Tuning a nanobody against a Spiroplasma stress response protein

The surface this nanobody covers is made of a hydrophobic stretch of helix, a neighboring strand, and loops that mix greasy and charged side chains. It belongs to an Asp23/Gls24 family envelope stress response protein from an unclassified Spiroplasma. Every structure and outcome here is computed, with designs judged at their predicted interface, and none is measured.

Target sequence: MKLIDVDKIAHIIKQVVSITPGVVAFAYSRENKENEDAIALEKDITPAIDVKKIEPNHYGVKIHIISSIHTNIFEVLQEVQHRVKYELEKQMEFDSNFKIDICIDDLISE

Starting nanobody: EVQLVESGGGLVQAGGSLRLSCVASGIDFGGYLTAWYRQPPGNERDWVATIFGGRTFYADSVKGRFTVSRDNAKNTLYLQMNSLEPEDTATYYCWDQDDNIWGQGTLVTVSS

Predicted starting complex, target first:
């Protein structure tokens, strides 16, 4: 398969990330972080996900989120990265390696 | 190759002030989220303050006493700590979210 199916990737990511405490929403991928309001995605979270092929069978996945300030953000992000990496690689029968990066596009107080 | 180095810790009397610095090399703090955490002796690492773009956020325990700032030209994150209390005694760490790295920490001891 020359290209990863982003919709399939997004489905897996949504399932894993939506149950993670501290993640408030997926955010539309934006290029200017100086804007204060991120655009929260409600239904289709594909715009929050950037997928790039680094090498054959090696993909980079960048996920944009809005996070709560109330949690230990470091621990939340570490958990999200590990779980997403595992589930994506498992779905590909461990024939592909994934590097997961999380971008926080906004922080909110709940 | 990427490195964060904290400095400015030391022994201070209650009611005193300290300013901590965190200098980054190998990265720019052009990622928008950088933060201070602290680890009191024998305890878990706790969040202290975050700077995100132009906005700052503080834990309730330090609000009004601590100020986080960043000088992008010097690639340095600062924590101004005023009205220090013995409960502020901890090793203070800076954290950069984009590269997910920590400094080695700087010890602050507040005596009564």
């Amino acid at each position: 398969m020359k290209l990863i199916d982003v919709d399939k990737i997004a489905h897996i990511i949504k399932q894993v990330v939506s149950i993670t405490p501290g993640v408030v929403a997926f955010a539309y991928s934006r290029e200017n972080k100086e804007n204060e309001d991120a655009i929260a995605l409600e239904k289709d979270i594909t715009p929050a996900i950037d997928v790039k092929k680094i090498e054959p069978n090696h993909y980079g996945v960048k996920i944009h989120i809005i996070s709560s300030i109330h949690t230990n953000i470091f621990e939340v992000l570490q958990e999200v990265q590990h779980r997403v990496k595992y589930e994506l690689e498992k779905q590909m029968e461990f024939d592909s390696n994934f590097k997961i990066d999380i971008c926080i596009d906004d922080l909110i107080s709940e | 190759e990427v490195q964060l180095v904290e400095s400015g810790g030391g022994l201070v009397q209650a009611g005193g002030s300290l300013r901590l610095s965190c200098v980054a090399s190998g990265i720019d703090f052009g990622g928008y989220l950088t933060a201070w955490y602290r680890q009191p002796p024998g305890n878990e690492r706790d969040w202290v303050a975050t700077i995100f773009g132009g906005r700052t956020f503080y834990a309730d325990s330090v609000k009004g006493r601590f100020t986080v700032s960043r000088d992008n030209a010097k690639n340095t994150l600062y924590l101004q700590m005023n009205s220090l209390e013995p409960e502020d005694t901890a090793t203070y760490y800076c954290w950069d979210q984009d590269d997910n790295i920590w400094g080695q920490g700087t010890l602050v001891t507040v005596s009564s």

Residues are numbered sequentially along each chain, without an antibody numbering scheme. Each round edits the running best and is compared with it.

Round 1. What does F57L do? The binder's Phe57, in CDR2, rests against the target's Ile69 and Leu107. Prediction: the variant is a poorer predicted binder, with no reliable pose. Leucine is smaller, and in this starting design it may not fill the space the ring occupies.

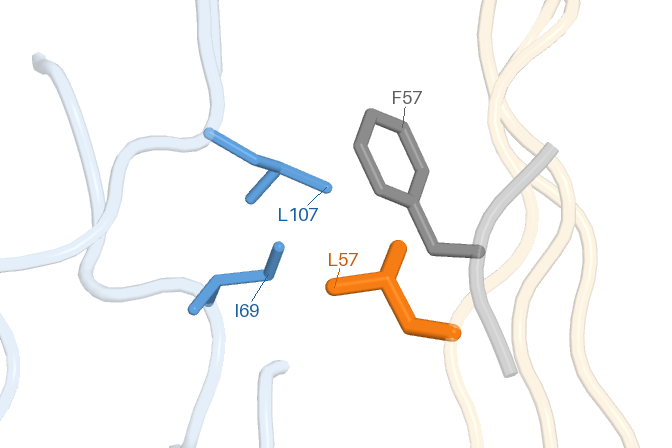
F57L near target Ile69 and Leu107, with the old side chain gray, the new one orange and target residues blue, as in all close-ups. Here and below, any dashes link polar atoms that lie close in one sampled model; a bond that most other predictions lack is treated as absent in the text.

Round 2. How does R55L fare? The binder's Arg55, also in CDR2, forms a salt bridge with the target's Asp106. Prediction: the edit is computed to be unfavorable, and the complex has no dependable arrangement. Leucine cannot pair with a carboxylate, so the missing salt bridge is a likely cause.

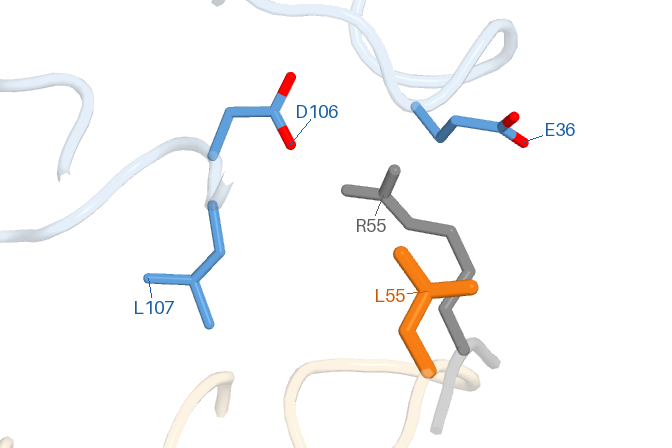
R55L with target Glu36, Asp106 and Leu107.

Round 3. What about Q97N? The binder's Gln97, in CDR3, lies against the target's Leu77 and Ile104 and hydrogen-bonds to the backbone of Ile102. Prediction: this is a far better predicted binder and becomes the running best. Asn97 bonds to the backbone of both Ile102 and Ile104, suggesting that the shorter amide fits the strand's exposed edge. The pose shifts: binder Leu33 gains target Ile73, Tyr37 gains Phe74 and Trp47 gains Thr71, while some packing is lost, including Trp95 against Leu77.

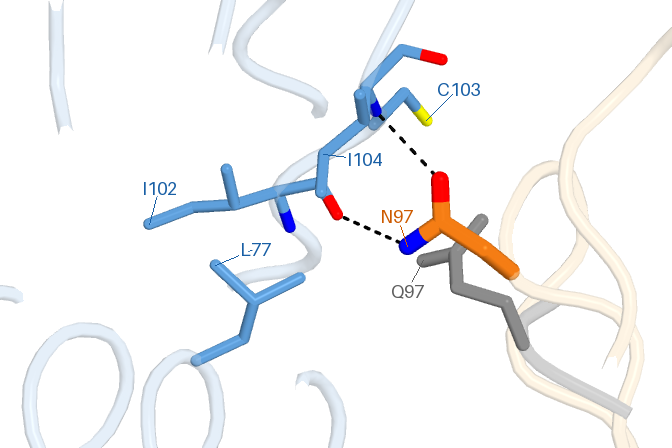
Q97N with target Leu77, Ile102, Cys103 and Ile104.

Round 4. What follows from L33Y+F52V+F57K? The binder's Leu33, in CDR1, touches target Ile73, Ile104 and Leu107. Its Phe52 covers Asp105, Asp106 and Leu107, and Phe57 now meets His70 and Leu107. Prediction: the variant is expected to be a much weaker binder, and no pose is trustworthy. All three edits alter the packing around target Leu107, but their effects cannot be separated.

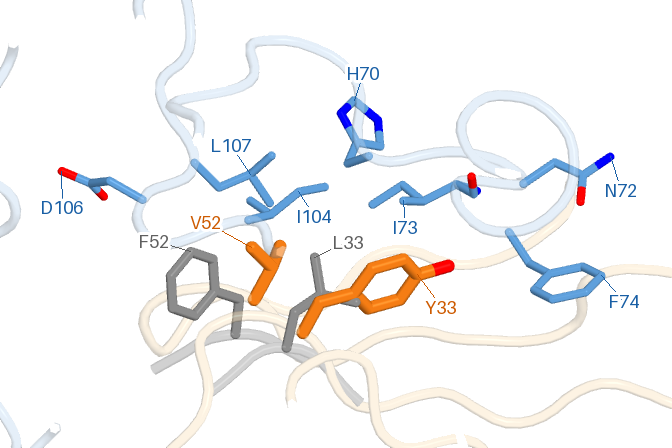
L33Y and F52V laid onto the earlier pose, near target Ile73, Ile104, Asp106 and Leu107.

Round 5. How does F57I compare? The binder's Phe57 leans on the target's His70 and Leu107. Prediction: the edit is computed to be about neutral, and the running best stays. Ile57 keeps His70 but leaves Leu107, and binder Thr50 loses its hydrogen bond to the His70 backbone. With Asn97 present, the ring seems dispensable.

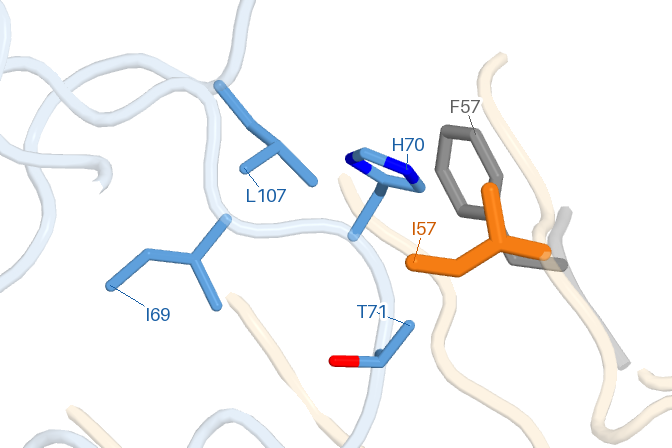
F57I with target Ile69, His70, Thr71 and Leu107.

Round 6. What happens with L33W+F57P? The binder's Leu33 sits among target Ile73, Ile104 and Leu107, with Phe57 against His70 and Leu107. Prediction: the pair is computed to be strongly unfavorable and yields no credible pose. Tryptophan may crowd the hydrophobic cluster, or proline may distort the binder's backbone.

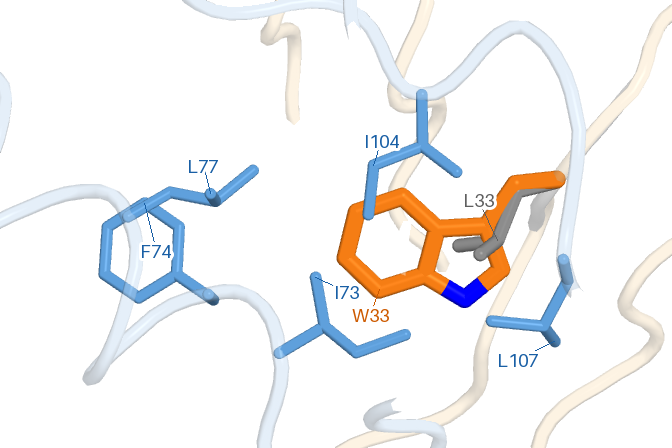
L33W laid onto the earlier pose, near target Ile73, Phe74, Leu77, Ile104 and Leu107.

Round 7. Where does N97I+N100K lead? The binder's Asn97 bonds to the target backbone at Ile102 and Ile104, and its Asn100 hydrogen-bonds to Asp101. Prediction: this is a far poorer predicted binder. Ile97 packs against Leu77 and Ile104, while Lys100 only grazes Gln81 and Asp101. The pose shifts, and binder Tyr37 and Trp47 lose contacts. The added packing probably cannot repay the lost hydrogen bonds.

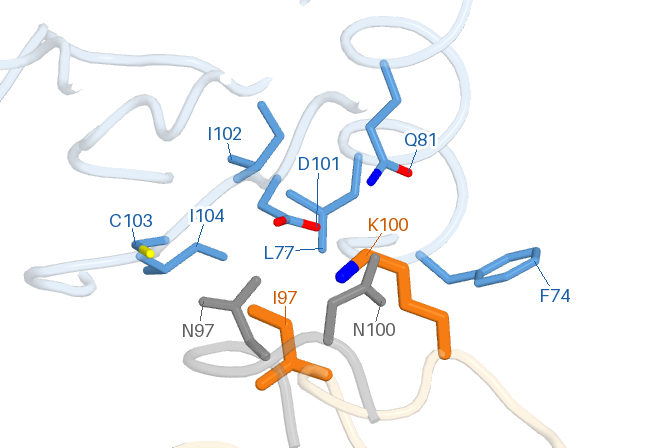
N97I and N100K near target Leu77, Gln81, Asp101, Ile102 and Ile104.

Round 8. What comes of R55D+N97Q? The binder's Arg55 pairs with target Asp106, lies along Leu107 and bonds to its backbone, while Asn97 holds the strand edge. Prediction: a much weaker binder is expected, with no settled pose. Gln97 had a pose in the starting design, so its disappearance points to Asp55, whose negative charge would face Asp106.

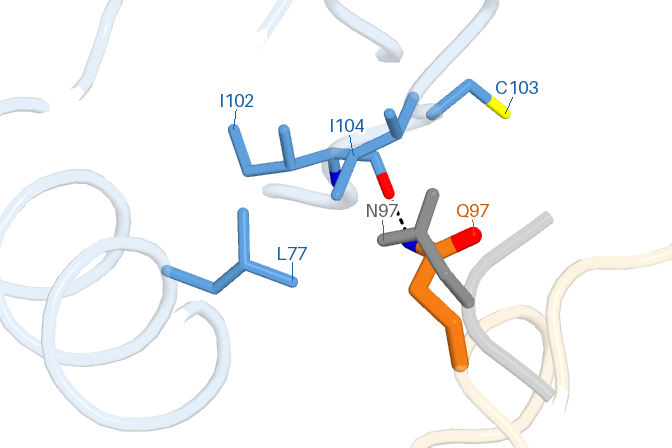
N97Q with target Leu77, Ile102, Cys103 and Ile104.

Round 9. And R55K+N97R? These replace the binder's contacts with target Asp106 and Leu107, and with the Ile102 and Ile104 backbone. Prediction: the combination is computed to be highly unfavorable, and its placement is uncertain. Lysine keeps the charge but lacks arginine's broad hydrogen-bonding head, and arginine may be too long at 97. Either could be responsible.

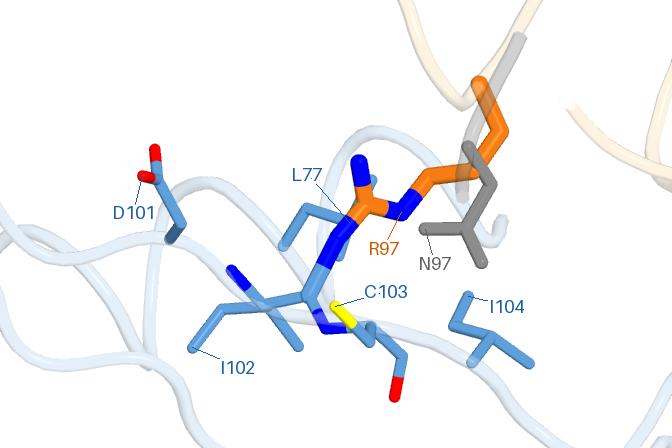
N97R with target Leu77, Asp101, Ile102, Cys103 and Ile104.

Round 10. What does F52S+R55K+N97R give? It repeats the previous pair and also replaces the binder's Phe52, which covers target Asp105, Asp106 and Leu107. Prediction: the result is a far poorer predicted binder, again without a reliable pose. The other two edits already do this together, so we learn little about serine.

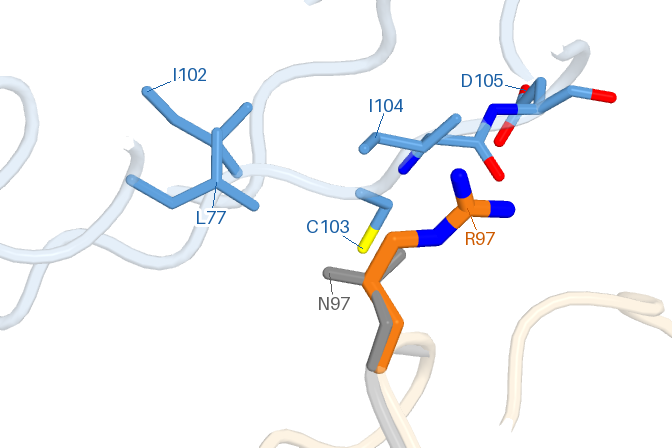
N97R laid onto the earlier pose, near target Leu77, Ile102, Ile104 and Asp105.

Round 11. How does G31K+L33D+R55P turn out? The binder's Gly31 has no steady contact, Leu33 touches target Ile73, Ile104 and Leu107, and Arg55 engages Asp106 and Leu107. Prediction: the variant is expected to be a far weaker binder, and no convincing complex emerges. Placing a charge among hydrophobic residues and removing the salt bridge are both plausible costs.

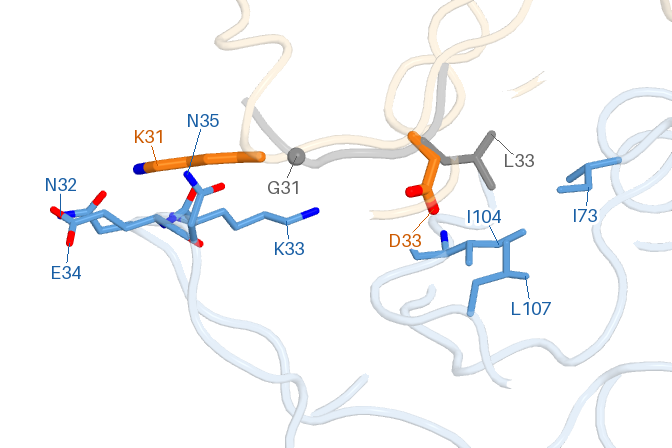
L33D and G31K laid onto the earlier pose, near target Lys33, Glu34, Ile73, Ile104 and Leu107.

Round 12. What is the effect of G31P+L33V? The binder's Gly31 makes no lasting contact, while Leu33 meets target Ile73, Ile104 and Leu107. Prediction: computed binding is essentially unchanged, and the edits are not kept. Pro31 just brushes Glu34, and Val33 retains only Ile104. A smaller aliphatic side chain appears acceptable at 33, at least alongside this proline.

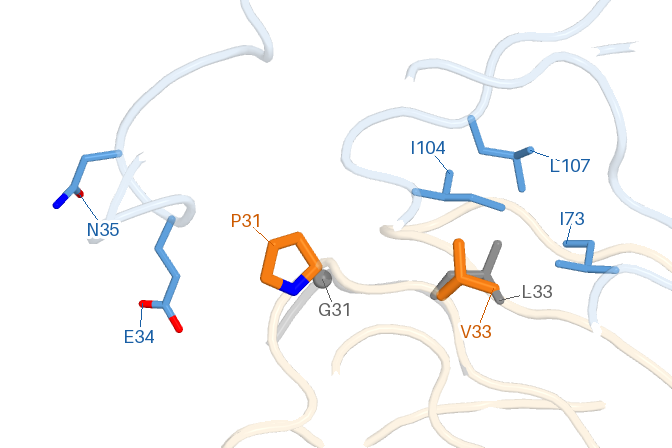
L33V and G31P with target Glu34, Asn35, Ile73, Ile104 and Leu107.

Round 13. What about N97H+D98L? The binder's Asn97 bonds to the strand edge, and its Asp98 makes a salt bridge with target Lys33 and a backbone hydrogen bond to Lys62. Prediction: the pair is computed to be very unfavorable. His97 packs against Leu77, Cys103 and Ile104 and keeps the Ile104 bond, but loses the one to Ile102. Leu98 holds no steady contact. Losses at either position may contribute.

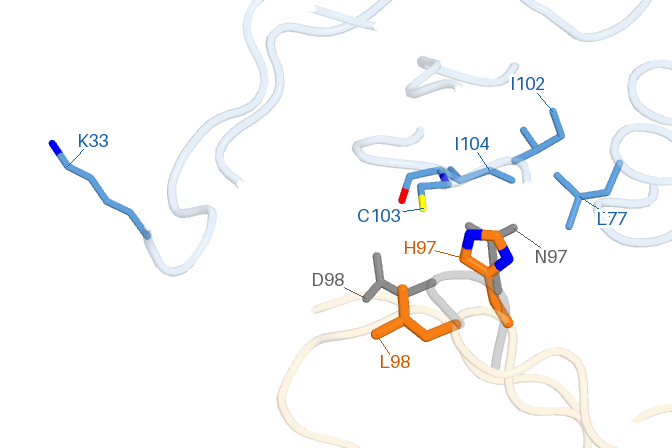
N97H and D98L with target Lys33, Leu77, Ile102, Cys103 and Ile104.

Round 14. How does Y32F+F57Y+N97A perform? The binder's Tyr32 rests on target Lys33, Phe57 on His70 and Leu107, and Asn97 bonds to the Ile102 and Ile104 backbone. Prediction: this is a much poorer predicted binder. Phe32 keeps Lys33, Tyr57 meets Ile69 and Leu107, and Ala97 hardly reaches Leu77 and Ile102. Binder Asp98 also loses its bond to Lys62. The missing amide is the likeliest cause, though it is not isolated.

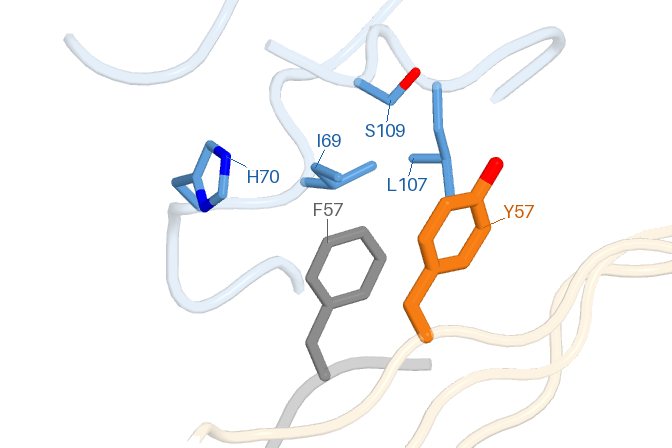
F57Y with target Ile69, His70, Leu107 and Ser109.

Round 15. What does L33Y+F52R do? The binder's Leu33 and Phe52 share target Leu107, with Leu33 also on Ile73 and Ile104, and Phe52 on Asp105 and Asp106. Prediction: a far weaker binder is expected, and the pose is unresolved. Arginine might seem suited to the aspartates, but it gives up a hydrophobic face, and tyrosine may be too bulky at 33.

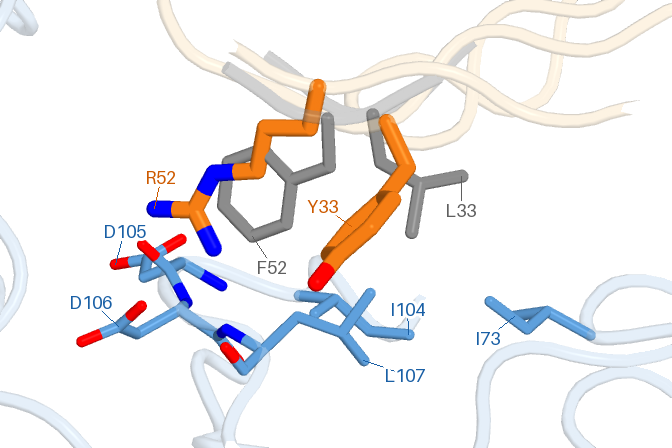
F52R and L33Y laid onto the earlier pose, near target Ile73, Ile104, Asp105, Asp106 and Leu107.

Round 16. What happens with N97F alone? The binder's Asn97 hydrogen-bonds to the backbone of target Ile102 and Ile104. Prediction: the edit is computed to be strongly unfavorable. Phe97 packs against Ile73, Leu77, Ile102 and Ile104, but the hydrogen bonds vanish and binder Trp47 leaves Thr71 and Asn72. Despite its greasy surroundings, this spot seems to need a small polar partner for the target's backbone.

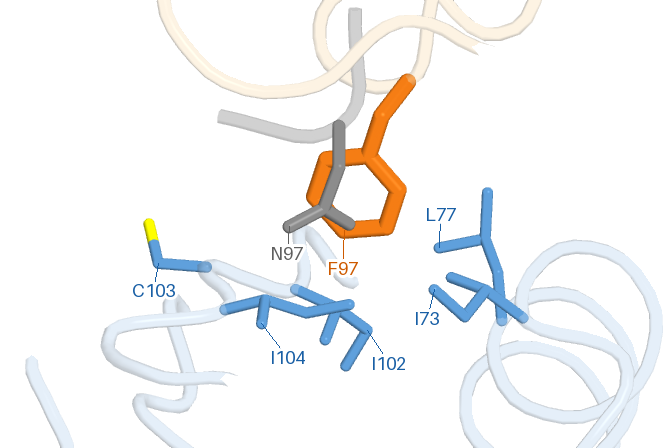
N97F with target Ile73, Leu77, Ile102, Cys103 and Ile104.

Round 17. Where does G54S+F57Y+D98Y land? The binder's Gly54 has no steady contact, Phe57 touches target His70 and Leu107, and Asp98 engages Lys33 and Lys62. Prediction: the variant is a better predicted binder, and all three edits enter the running best. Ser54 stays clear of the target, and Tyr57 keeps the same partners. Tyr98 gives up the salt bridge, retains the backbone bond to Lys62, and packs against Lys62 and Cys103. That packing may explain the gain, but no variant tests it alone.

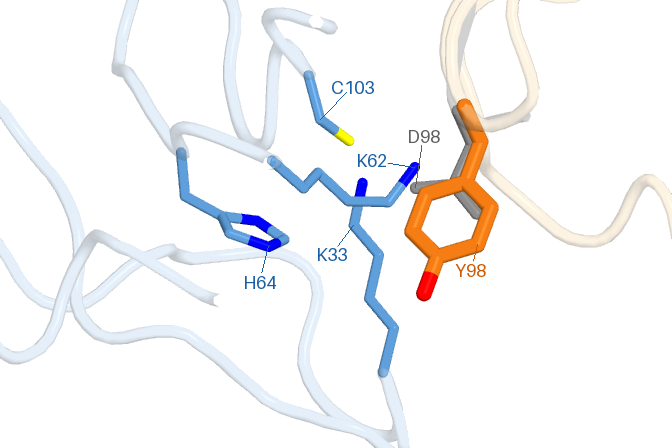
D98Y with target Lys33, Lys62, His64 and Cys103.

Round 18. What follows from F52N+Y57D? The binder's Phe52 covers target Asp105, Asp106 and Leu107, and Tyr57 rests on His70 and Leu107. Prediction: this is expected to be a much weaker binder. It adopts a different pose, with Asn52 skimming Glu36, Asp105 and Asp106, and Asp57 making no stable contact. Turning both positions polar probably removes the hydrophobic cover around Leu107.

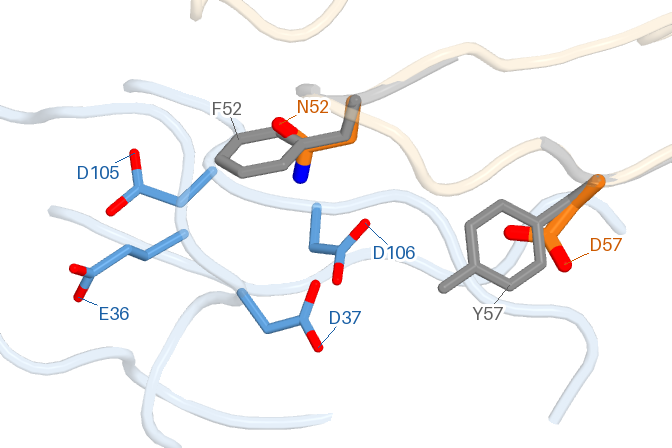
F52N and Y57D near target Glu36, Asp37, Asp105 and Asp106, with the old binder laid onto the new pose.

Round 19. How does F52L+Y57L compare? The same binder rings are replaced, Phe52 on target Asp105, Asp106 and Leu107, and Tyr57 on His70 and Leu107. Prediction: the pair is computed to be favorable and becomes the running best. Leu52 keeps Asp106 and Leu107, Leu57 keeps His70, and binder Thr50 loses its bond to the His70 backbone. The contacts do not explain the gain. Leu57 was unfavorable in round 1, so its effect apparently depends on the rest of the design.

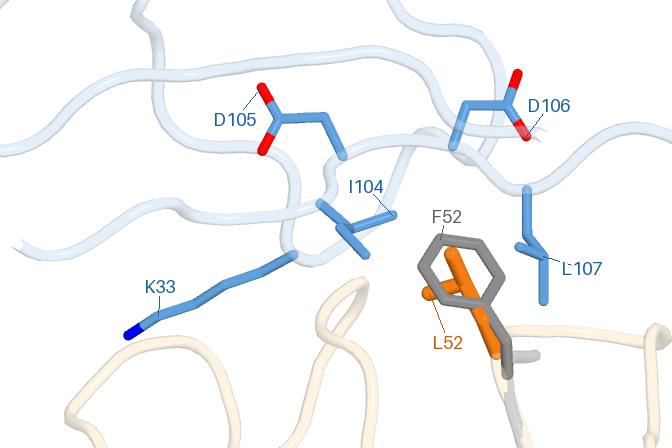
F52L with target Lys33, Ile104, Asp105, Asp106 and Leu107.

The overall best carries F52L+G54S+F57L+Q97N+D98Y. It is a far better predicted binder than the start, and its interface is modelled with confidence.

Final nanobody: EVQLVESGGGLVQAGGSLRLSCVASGIDFGGYLTAWYRQPPGNERDWVATILGSRTLYADSVKGRFTVSRDNAKNTLYLQMNSLEPEDTATYYCWDNYDNIWGQGTLVTVSS

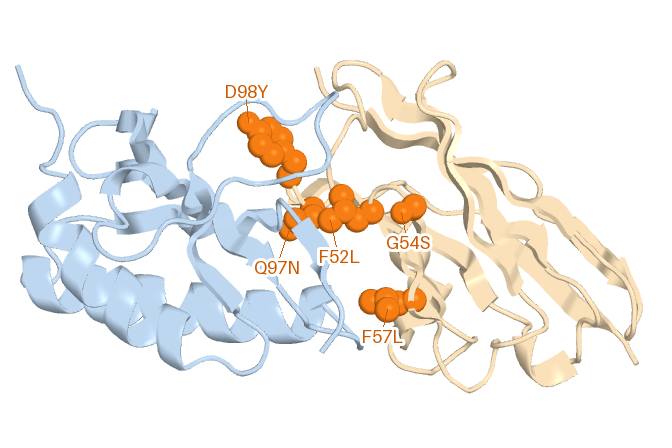
The final complex, with the target pale blue, the binder pale orange and side chains that differ from the start as orange spheres.

So what does this target want? The predictions most clearly favor asparagine at binder position 97, bonding to the backbone of target Ile102 and Ile104. They also favor arginine at 55, facing Asp106 and Leu107. Every variant that replaces Asn97 or Arg55 fares worse, though most carry other edits too.

Around these polar anchors, the predictions favor moderate hydrophobic side chains: leucine at binder 33 against Ile104 and Leu107, with valine apparently tolerated, and leucines at 52 and 57 against Leu107 and His70 respectively. Tyr98, lying on target Lys62 and Cys103, belongs to a favorable combination. The binder's Tyr37, Trp47, Trp95 and Trp102 cover the target from Thr71 to Phe74, but are never varied.

The predictions argue against trading the backbone hydrogen bonds at 97 for extra packing. They also disfavor, on evidence from combined edits, large rings or a negative charge at 33, and charged or small polar side chains at 52 and 57.